The binder covers a patch of strands and neighbouring loops on a lipocalin-like domain-containing protein from Hyphomicrobiales. Exposed hydrophobic side chains make up much of this surface, with charged residues and loop backbone alongside them.

Target sequence: MLIAALTTVLFLPRIEATEFPRESIADIPNGVLEPFVGLWSVGFPEGEGMINGAPIASCAAPVTLNGSGNGTLTYLSPTGDEVAFELSAFSGRTTWLPVMGESLVAVWISTDEFYLYSVDLTTGRARWDNPHAYRRCL

The starting design is a helical minibinder of 72 residues: QMDDGDIMIQFLNFVNLAKTDPKIKLSPELLEIFVRFAKSNPEGADLMIKQFSKYDNENLKKQPDEFEKELQ

The two are predicted to dock like this:
Amino acid sequence: MLIAALTTVLFLPRIEATEFPRESIADIPNGVLEPFVGLWSVGFPEGEGMINGAPIASCAAPVTLNGSGNGTLTYLSPTGDEVAFELSAFSGRTTWLPVMGESLVAVWISTDEFYLYSVDLTTGRARWDNPHAYRRCL
Amino acid sequence: QMDDGDIMIQFLNFVNLAKTDPKIKLSPELLEIFVRFAKSNPEGADLMIKQFSKYDNENLKKQPDEFEKELQ
């Protein structure tokens, strides 16, 4: 039946593959250090090789996030590189402000997952179509 | 296109660049955008003023006076 096939197509979900969240869930405060503290794997949304085959960092060699005594977030890479960020909250987002280089924008997906977007230095716009997914190592 | 959150990200990117590079200046166009935003968003205004006051940088120190003047 041609009508039934058209009806089914019309009720299918719209294209959603390129739309990522730009505001955190309400359950988690933005701009505070504590929710970020821990060990994190780093990969891509949906996590399953749809775009990439392997994570950027696994829980066997995770990213370590800590809070410092002066209120900065310290980022320790799996290879031992350390960067510090100041956090600033606005409109459901946490901006990570480094000493040098691109700022980053964190958006909470759940208590154990946030997306991190880079900010284009030239335009000052977040790259909303290209997040890295940070998943807490349990 | 750009909501208030996007304008704040753009402002924080400017601060991030200007704090270490004295060649980065707040253009008249950006000043107008930020002043209009600050007039419509008191929380955003408070954040912007706080960011300007944090850095002991001649370029950033001059911005609060111009910014506050435009808010008058």
């Amino acid at each position: 039946m041609l009508i039934a096939a058209l009806t089914t197509v019309l009720f299918l979900p719209r294209i959603e593959a390129t739309e990522f969240p730009r505001e955190s869930i309400a359950d988690i405060p933005n701009g505070v250090l504590e929710p970020f503290v821990g060990l994190w794997s780093v990969g891509f949304p949906e996590g399953e090789g749809m775009i990439n085959g392997a994570p950027i960092a696994s829980c066997a060699a995770p990213v370590t996030l800590n809070g410092s005594g002066n209120g900065t977030l310290t980022y320790l890479s799996p290879t031992g590189d350390e960067v510090a960020f100041e956090l600033s909250a606005f409109s459901g987002r946490t901006t990570w402000l480094p000493v040098m280089g691109e700022s980053l924008v964190a958006v909470w997906i759940s208590t154990d997952e946030f997306y991190l977007y880079s900010v284009d230095l030239t335009t000052g716009r977040a790259r909303w179509d290209n997040p890295h997914a940070y998943r807490r190592c349990l | 296109q750009m909501d208030d959150g996007d304008i704040m990200i753009q402002f924080l990117n400017f601060v991030n660049l200007a704090k270490t590079d004295p060649k980065i200046k707040l253009s008249p166009e950006l000043l107008e955008i930020f002043v209009r935003f600050a007039k419509s968003n008191p929380e955003g205004a408070d954040l912007m003023i706080k960011q300007f006051s944090k850095y002991d940088n001649e370029n950033l120190k001059k911005q609060p006076d111009e910014f506050e003047k435009e808010l008058q």

Binder helix 1 lies against target T95, L97, V105, V119 and W128, while helices 1, 2 and 3 all meet target F90. Binder D3 and D6 pair with target R93, and binder K54 with target E86. Below, residues numbered up to 72 are the binder's, and higher numbers are the target's. All structures and binding outcomes here are computed estimates, and none has been measured. Each design is built from and compared with the best so far, called the template.

The first design carries M2K, E43Q and K54E. In the template, M2 rests on R125, E43 lies against F90, and K54 forms a salt bridge with E86. The design is predicted to bind worse. K2 and E54 find no stable partner, and Q43 only grazes F90. Placing a negative charge near E86 is a likely cost, though the edits cannot be separated.

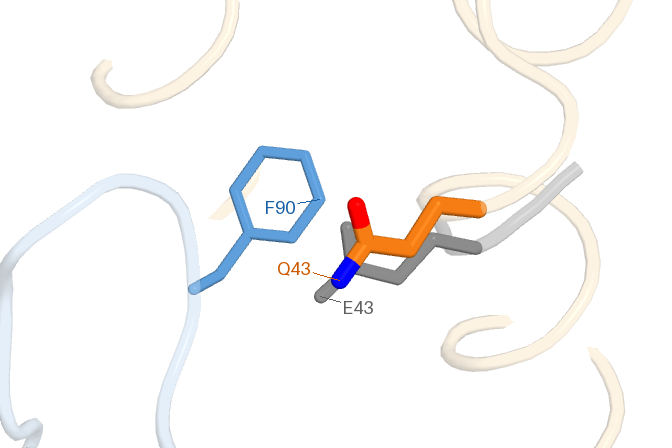
E43Q beside target F90, with the old side chain gray, the new one orange and the target's residues blue. Each close-up shows one of several predicted models, with close polar atoms joined by dashes; the description keeps to bonds found in a majority of the models.

I9V, K19L and N41K alter an isoleucine touching V105, V119 and W128, a lysine hydrogen-bonded to the P98 backbone, and an asparagine against F90. The predicted loss is large. V9 no longer reaches W128, L19 and K41 make no lasting contact, and the binder shifts, losing the bond from Y55 to E86. Weakening several separate footholds at once may unsettle the pose.

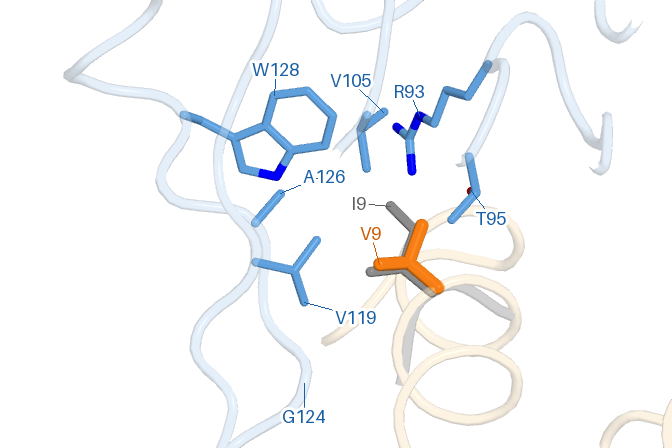
I9V among target V105, V119 and W128.

Next come Q10I, N16Q and P64L. Q10 and N16 hydrogen-bond to the backbone of T123 and G101 respectively, while P64 has no regular partner. This design comes out ahead in the prediction and becomes the template. I10 lies against G124 and R125, Q16 touches L97 and bonds to the P98 backbone, and D4 now meets F90. L64 stays off the interface, so added packing along helix 1 is the likelier cause.

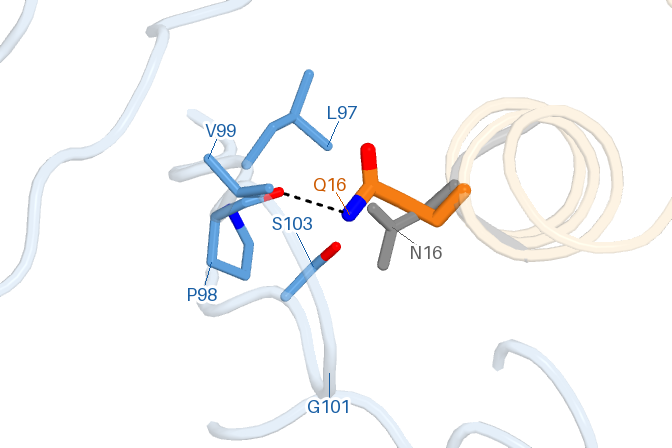
N16Q near target L97, P98 and G101, with the old binder laid onto the new pose.

M2A, E29A and N41K change the methionine on R125, a helix 2 glutamate outside the interface, and an asparagine that here only brushes F90. The result ranks worse. A2 hardly reaches R125, A29 and K41 have no partner, and the contacts of I10 with R125 and D4 with F90 disappear. Uncovering R125 may be the cost, although N41K could contribute.

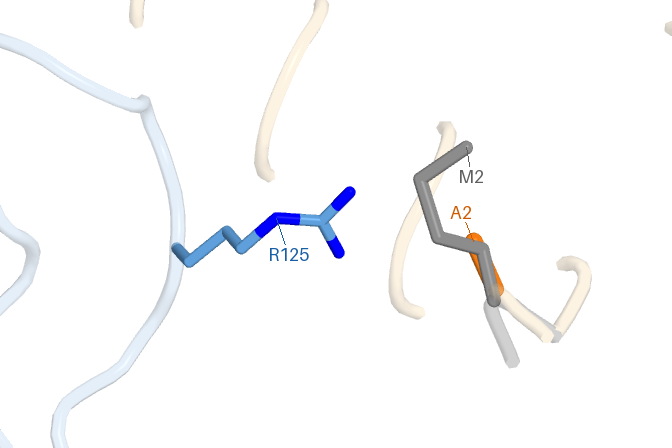
M2A beside target R125.

Q51W and K54R both sit on helix 3, where Q51 skims L97 and K54 pairs with E86. Together they give a predicted gain, and both enter the template. W51 spreads over E86, S88 and L97 and hydrogen-bonds to S88, while R54 keeps the salt bridge. Tryptophan plausibly suits these strands because it offers a broad, flat ring together with a hydrogen-bond donor.

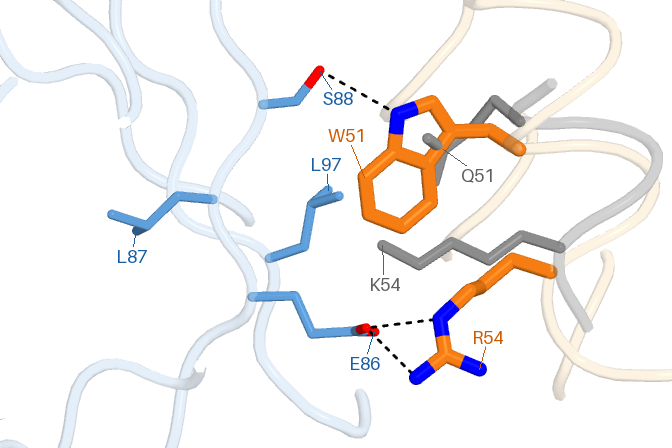
Q51W and K54R with target E86, S88 and L97.

I9L and E43P replace the isoleucine against V105, V119 and W128 and the glutamate against F90. The prediction is about level, so the template stays. L9 retains only V105, P43 leaves F90, and N13 slips off V119. The contacts do not explain why so little changes, but these particular ones appear dispensable.

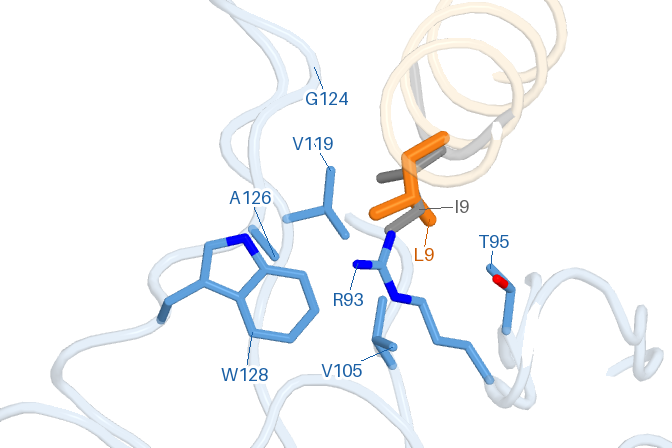
I9L among target V105, V119 and W128.

Another design combines L17Q, E43K and G44A. L17 leans on L121, E43 touches F90, and G44 just grazes that ring. It ranks about the same and is not kept. Q17 still touches L121 and adds a bond to its backbone, and A44 meets F90 as K43 lets go. One contact with the ring may stand in for the other.

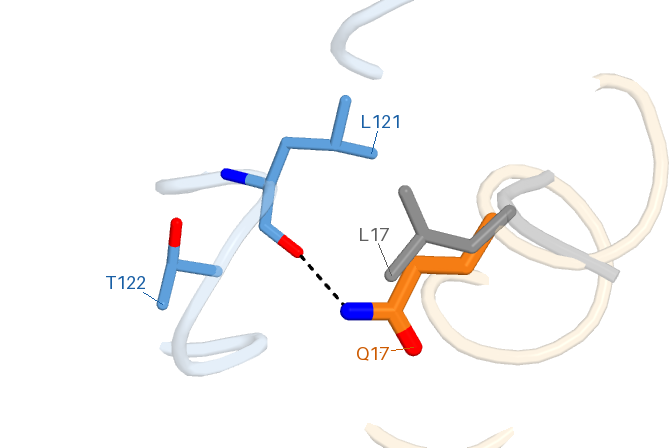
L17Q beside target L121 and T122.

M2L swaps the methionine on R125, and R54K returns the partner of E86 to lysine. Predicted binding hardly moves, and the template is retained. L2 covers R125, while K54 lies against E86 and keeps the salt bridge. Either positive residue seems to serve at 54, which points to W51 as the main source of the earlier helix 3 gain.

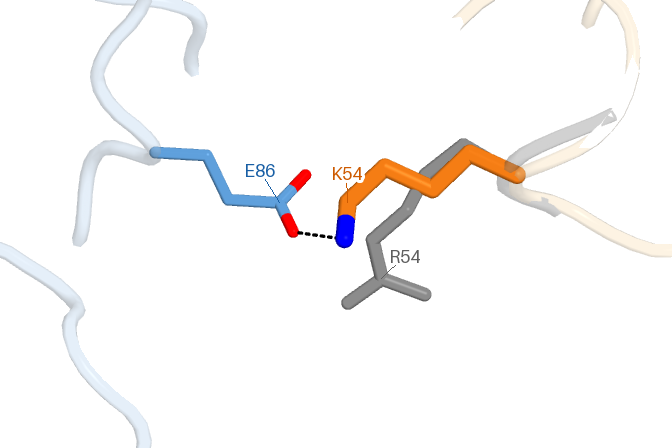
R54K beside target E86.

G5F and L12V fall on helix 1, where G5 sits at the edge of contact with F90, S91 and R93, and L12 rests on T95 and L97. The pair comes out behind in the prediction. F5 touches F90, S91, R93, V105 and W128, but D3 and D6 lose their salt bridges to R93, I9 loses W128, and V12 loses T95. The new ring probably displaces interactions worth more than it adds, and the shorter valine may share the blame.

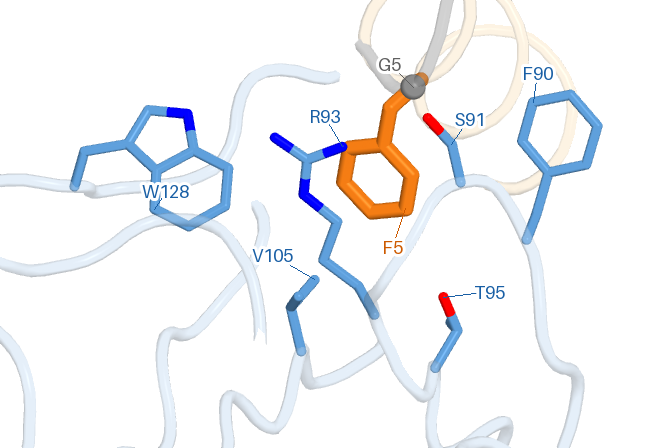
G5F among target F90, S91, R93, V105 and W128.

M2Q and F37Y make two side chains more polar, the methionine on R125 and the phenylalanine on F90. The outcome is a predicted loss. Y37 stays on F90 and K19 picks up V99, but Q2 and I10 both leave R125, and D4 and N41 leave F90. This fits a preference for a sizeable nonpolar residue at position 2, though the added hydroxyl could also disturb the group around F90.

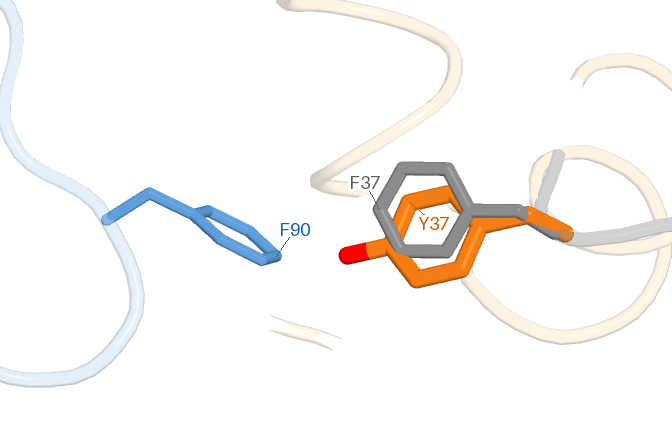
F37Y beside target F90.

L12V, L17Q and R54L edit the leucine on T95 and L97, the leucine on L121, and the arginine paired with E86. This design is predicted to bind worse. V12 keeps both partners and Q17 bonds to the L121 backbone, but L54 scarcely meets E86, which pairs with K19 instead. N13 also loses packing against V119 and L121. Since L17Q is tolerated in another design, the missing charge at 54 and the smaller residue at 12 are the likelier causes.

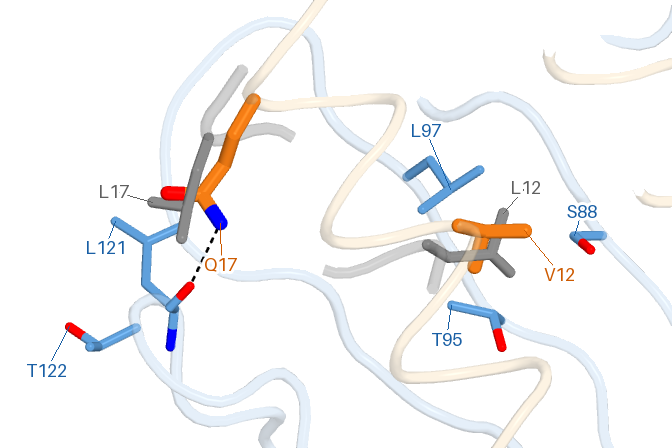
L12V and L17Q with target T95, L97 and L121.

L17Q appears again, now with L47I and Q72N. The two leucines touch L121 and F90 respectively, and Q72 has no steady partner. There is no clear predicted gain or loss, and the template stands. Q17 bonds to the backbone of L121 and T122, I47 holds F90, and N72 remains free. The new hydrogen bonds may only repay the cost of taking an amide out of water.

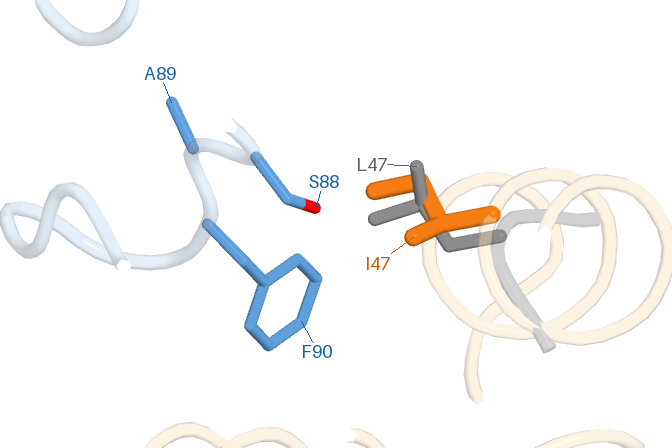
L47I near target S88, A89 and F90.

N13I, N41E and L47Y come together. N13 nestles among V119, L121 and G124 and bonds to the L121 backbone, while N41 and L47 flank F90. The design ranks far worse. Its placement on the target is too uncertain for new contacts to be read. Crowding by tyrosine, a charge at 41 or a branched residue at 13 could each be responsible.

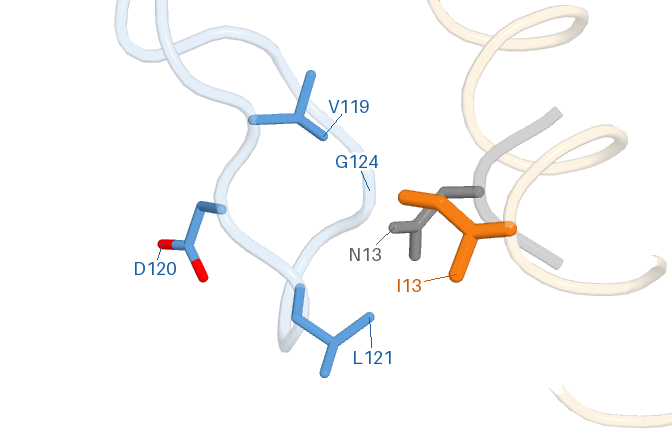
N13I with target V119, L121 and G124.

N13S edits that same asparagine, and Q16I replaces a glutamine that touches L97 and bonds to the backbone of P98 and G101. The design comes out about even in the prediction and is not carried forward. S13 makes only glancing contacts, I16 lies on L97, P98 and M100, and K19 loses its bond to P98. Nonpolar packing at 16 may offset the lost hydrogen bonds.

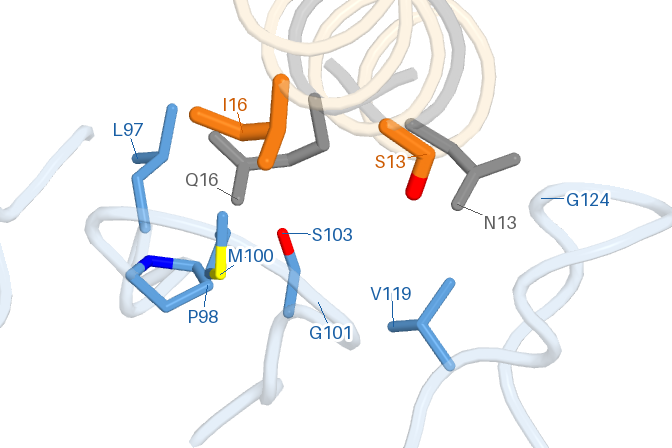
Q16I and N13S with target L97, P98, M100 and V119.

K19R and E43V replace a lysine bonded to the backbone of P98 and V99 and the glutamate on F90. The ranking is essentially unchanged, as is the template. R19 and V43 only brush those partners, and Q16 loses its bond to G101. These contacts probably contribute little, perhaps because water readily replaces exposed hydrogen bonds.

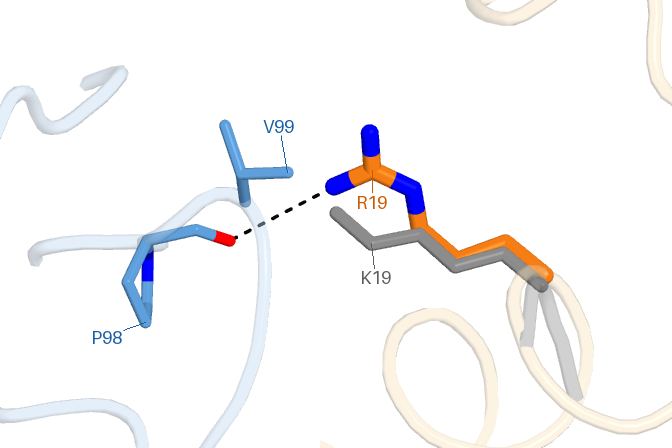
K19R beside target P98 and V99.

M8W, I9L and Q16M all lie on helix 1. M8 touches F90, I9 touches V105, V119 and W128, and Q16 meets L97 and the backbone of P98 and G101. The combination ranks worse. W8 keeps F90 and bonds to S88, L9 meets T95 and V105, and M16 retains only L97, while N13, L17 and K19 each lose a contact. The bulky tryptophan may nudge the helix away, though no edit is isolated.

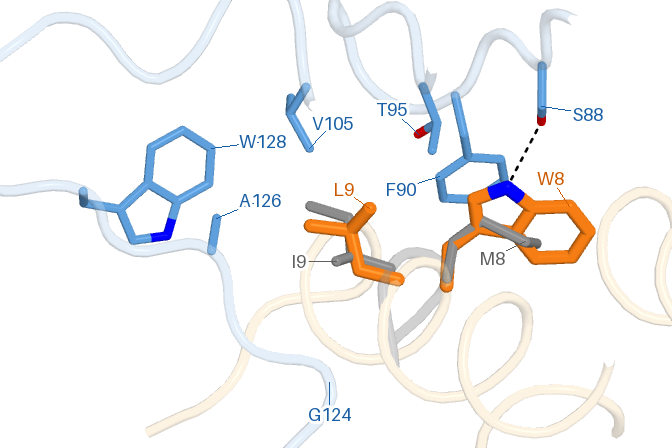
I9L and M8W with target S88, F90, T95 and V105.

The best design overall is the fifth, which carries Q10I, N16Q, Q51W, K54R and P64L. It is predicted to bind far better than the start, with a confidently modelled interface.

Final sequence: QMDDGDIMIIFLNFVQLAKTDPKIKLSPELLEIFVRFAKSNPEGADLMIKWFSRYDNENLKKQLDEFEKELQ

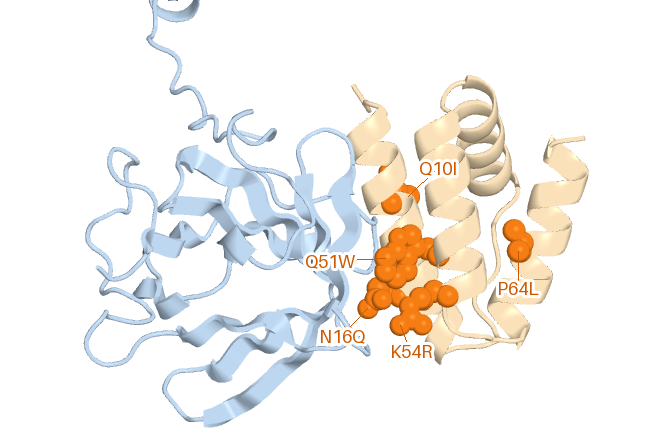
The final complex, with the target pale blue, the binder pale orange and the side chains that differ from the start as orange spheres.

The predictions favor a largely nonpolar face on binder helix 1, with isoleucine or leucine at 9 against target V105, isoleucine at 10 against G124 and R125, and leucine at 12 over T95 and L97. They also favor methionine or leucine at 2 to cover R125, tryptophan at 51 across E86, S88 and L97, and a close fit of M8, F37, N41 and leucine or isoleucine at 47 around F90. Matching charges flank this packing, with aspartates at 3 and 6 for R93 and lysine or arginine at 54 for E86. Asparagine at 13 with glutamine at 16 does about as well as serine with isoleucine. Position 43 is permissive, 17 accepts glutamine, and 19 accepts arginine.

The predictions disfavor designs that remove the positive charge at 54, put a small or polar residue at 2, shorten 9 or 12 to valine, charge 41, or introduce large rings at 5, 8 or 47. N13I and F37Y also appear only in predicted losses. Because all these edits come in combinations, each individual warning is an inference.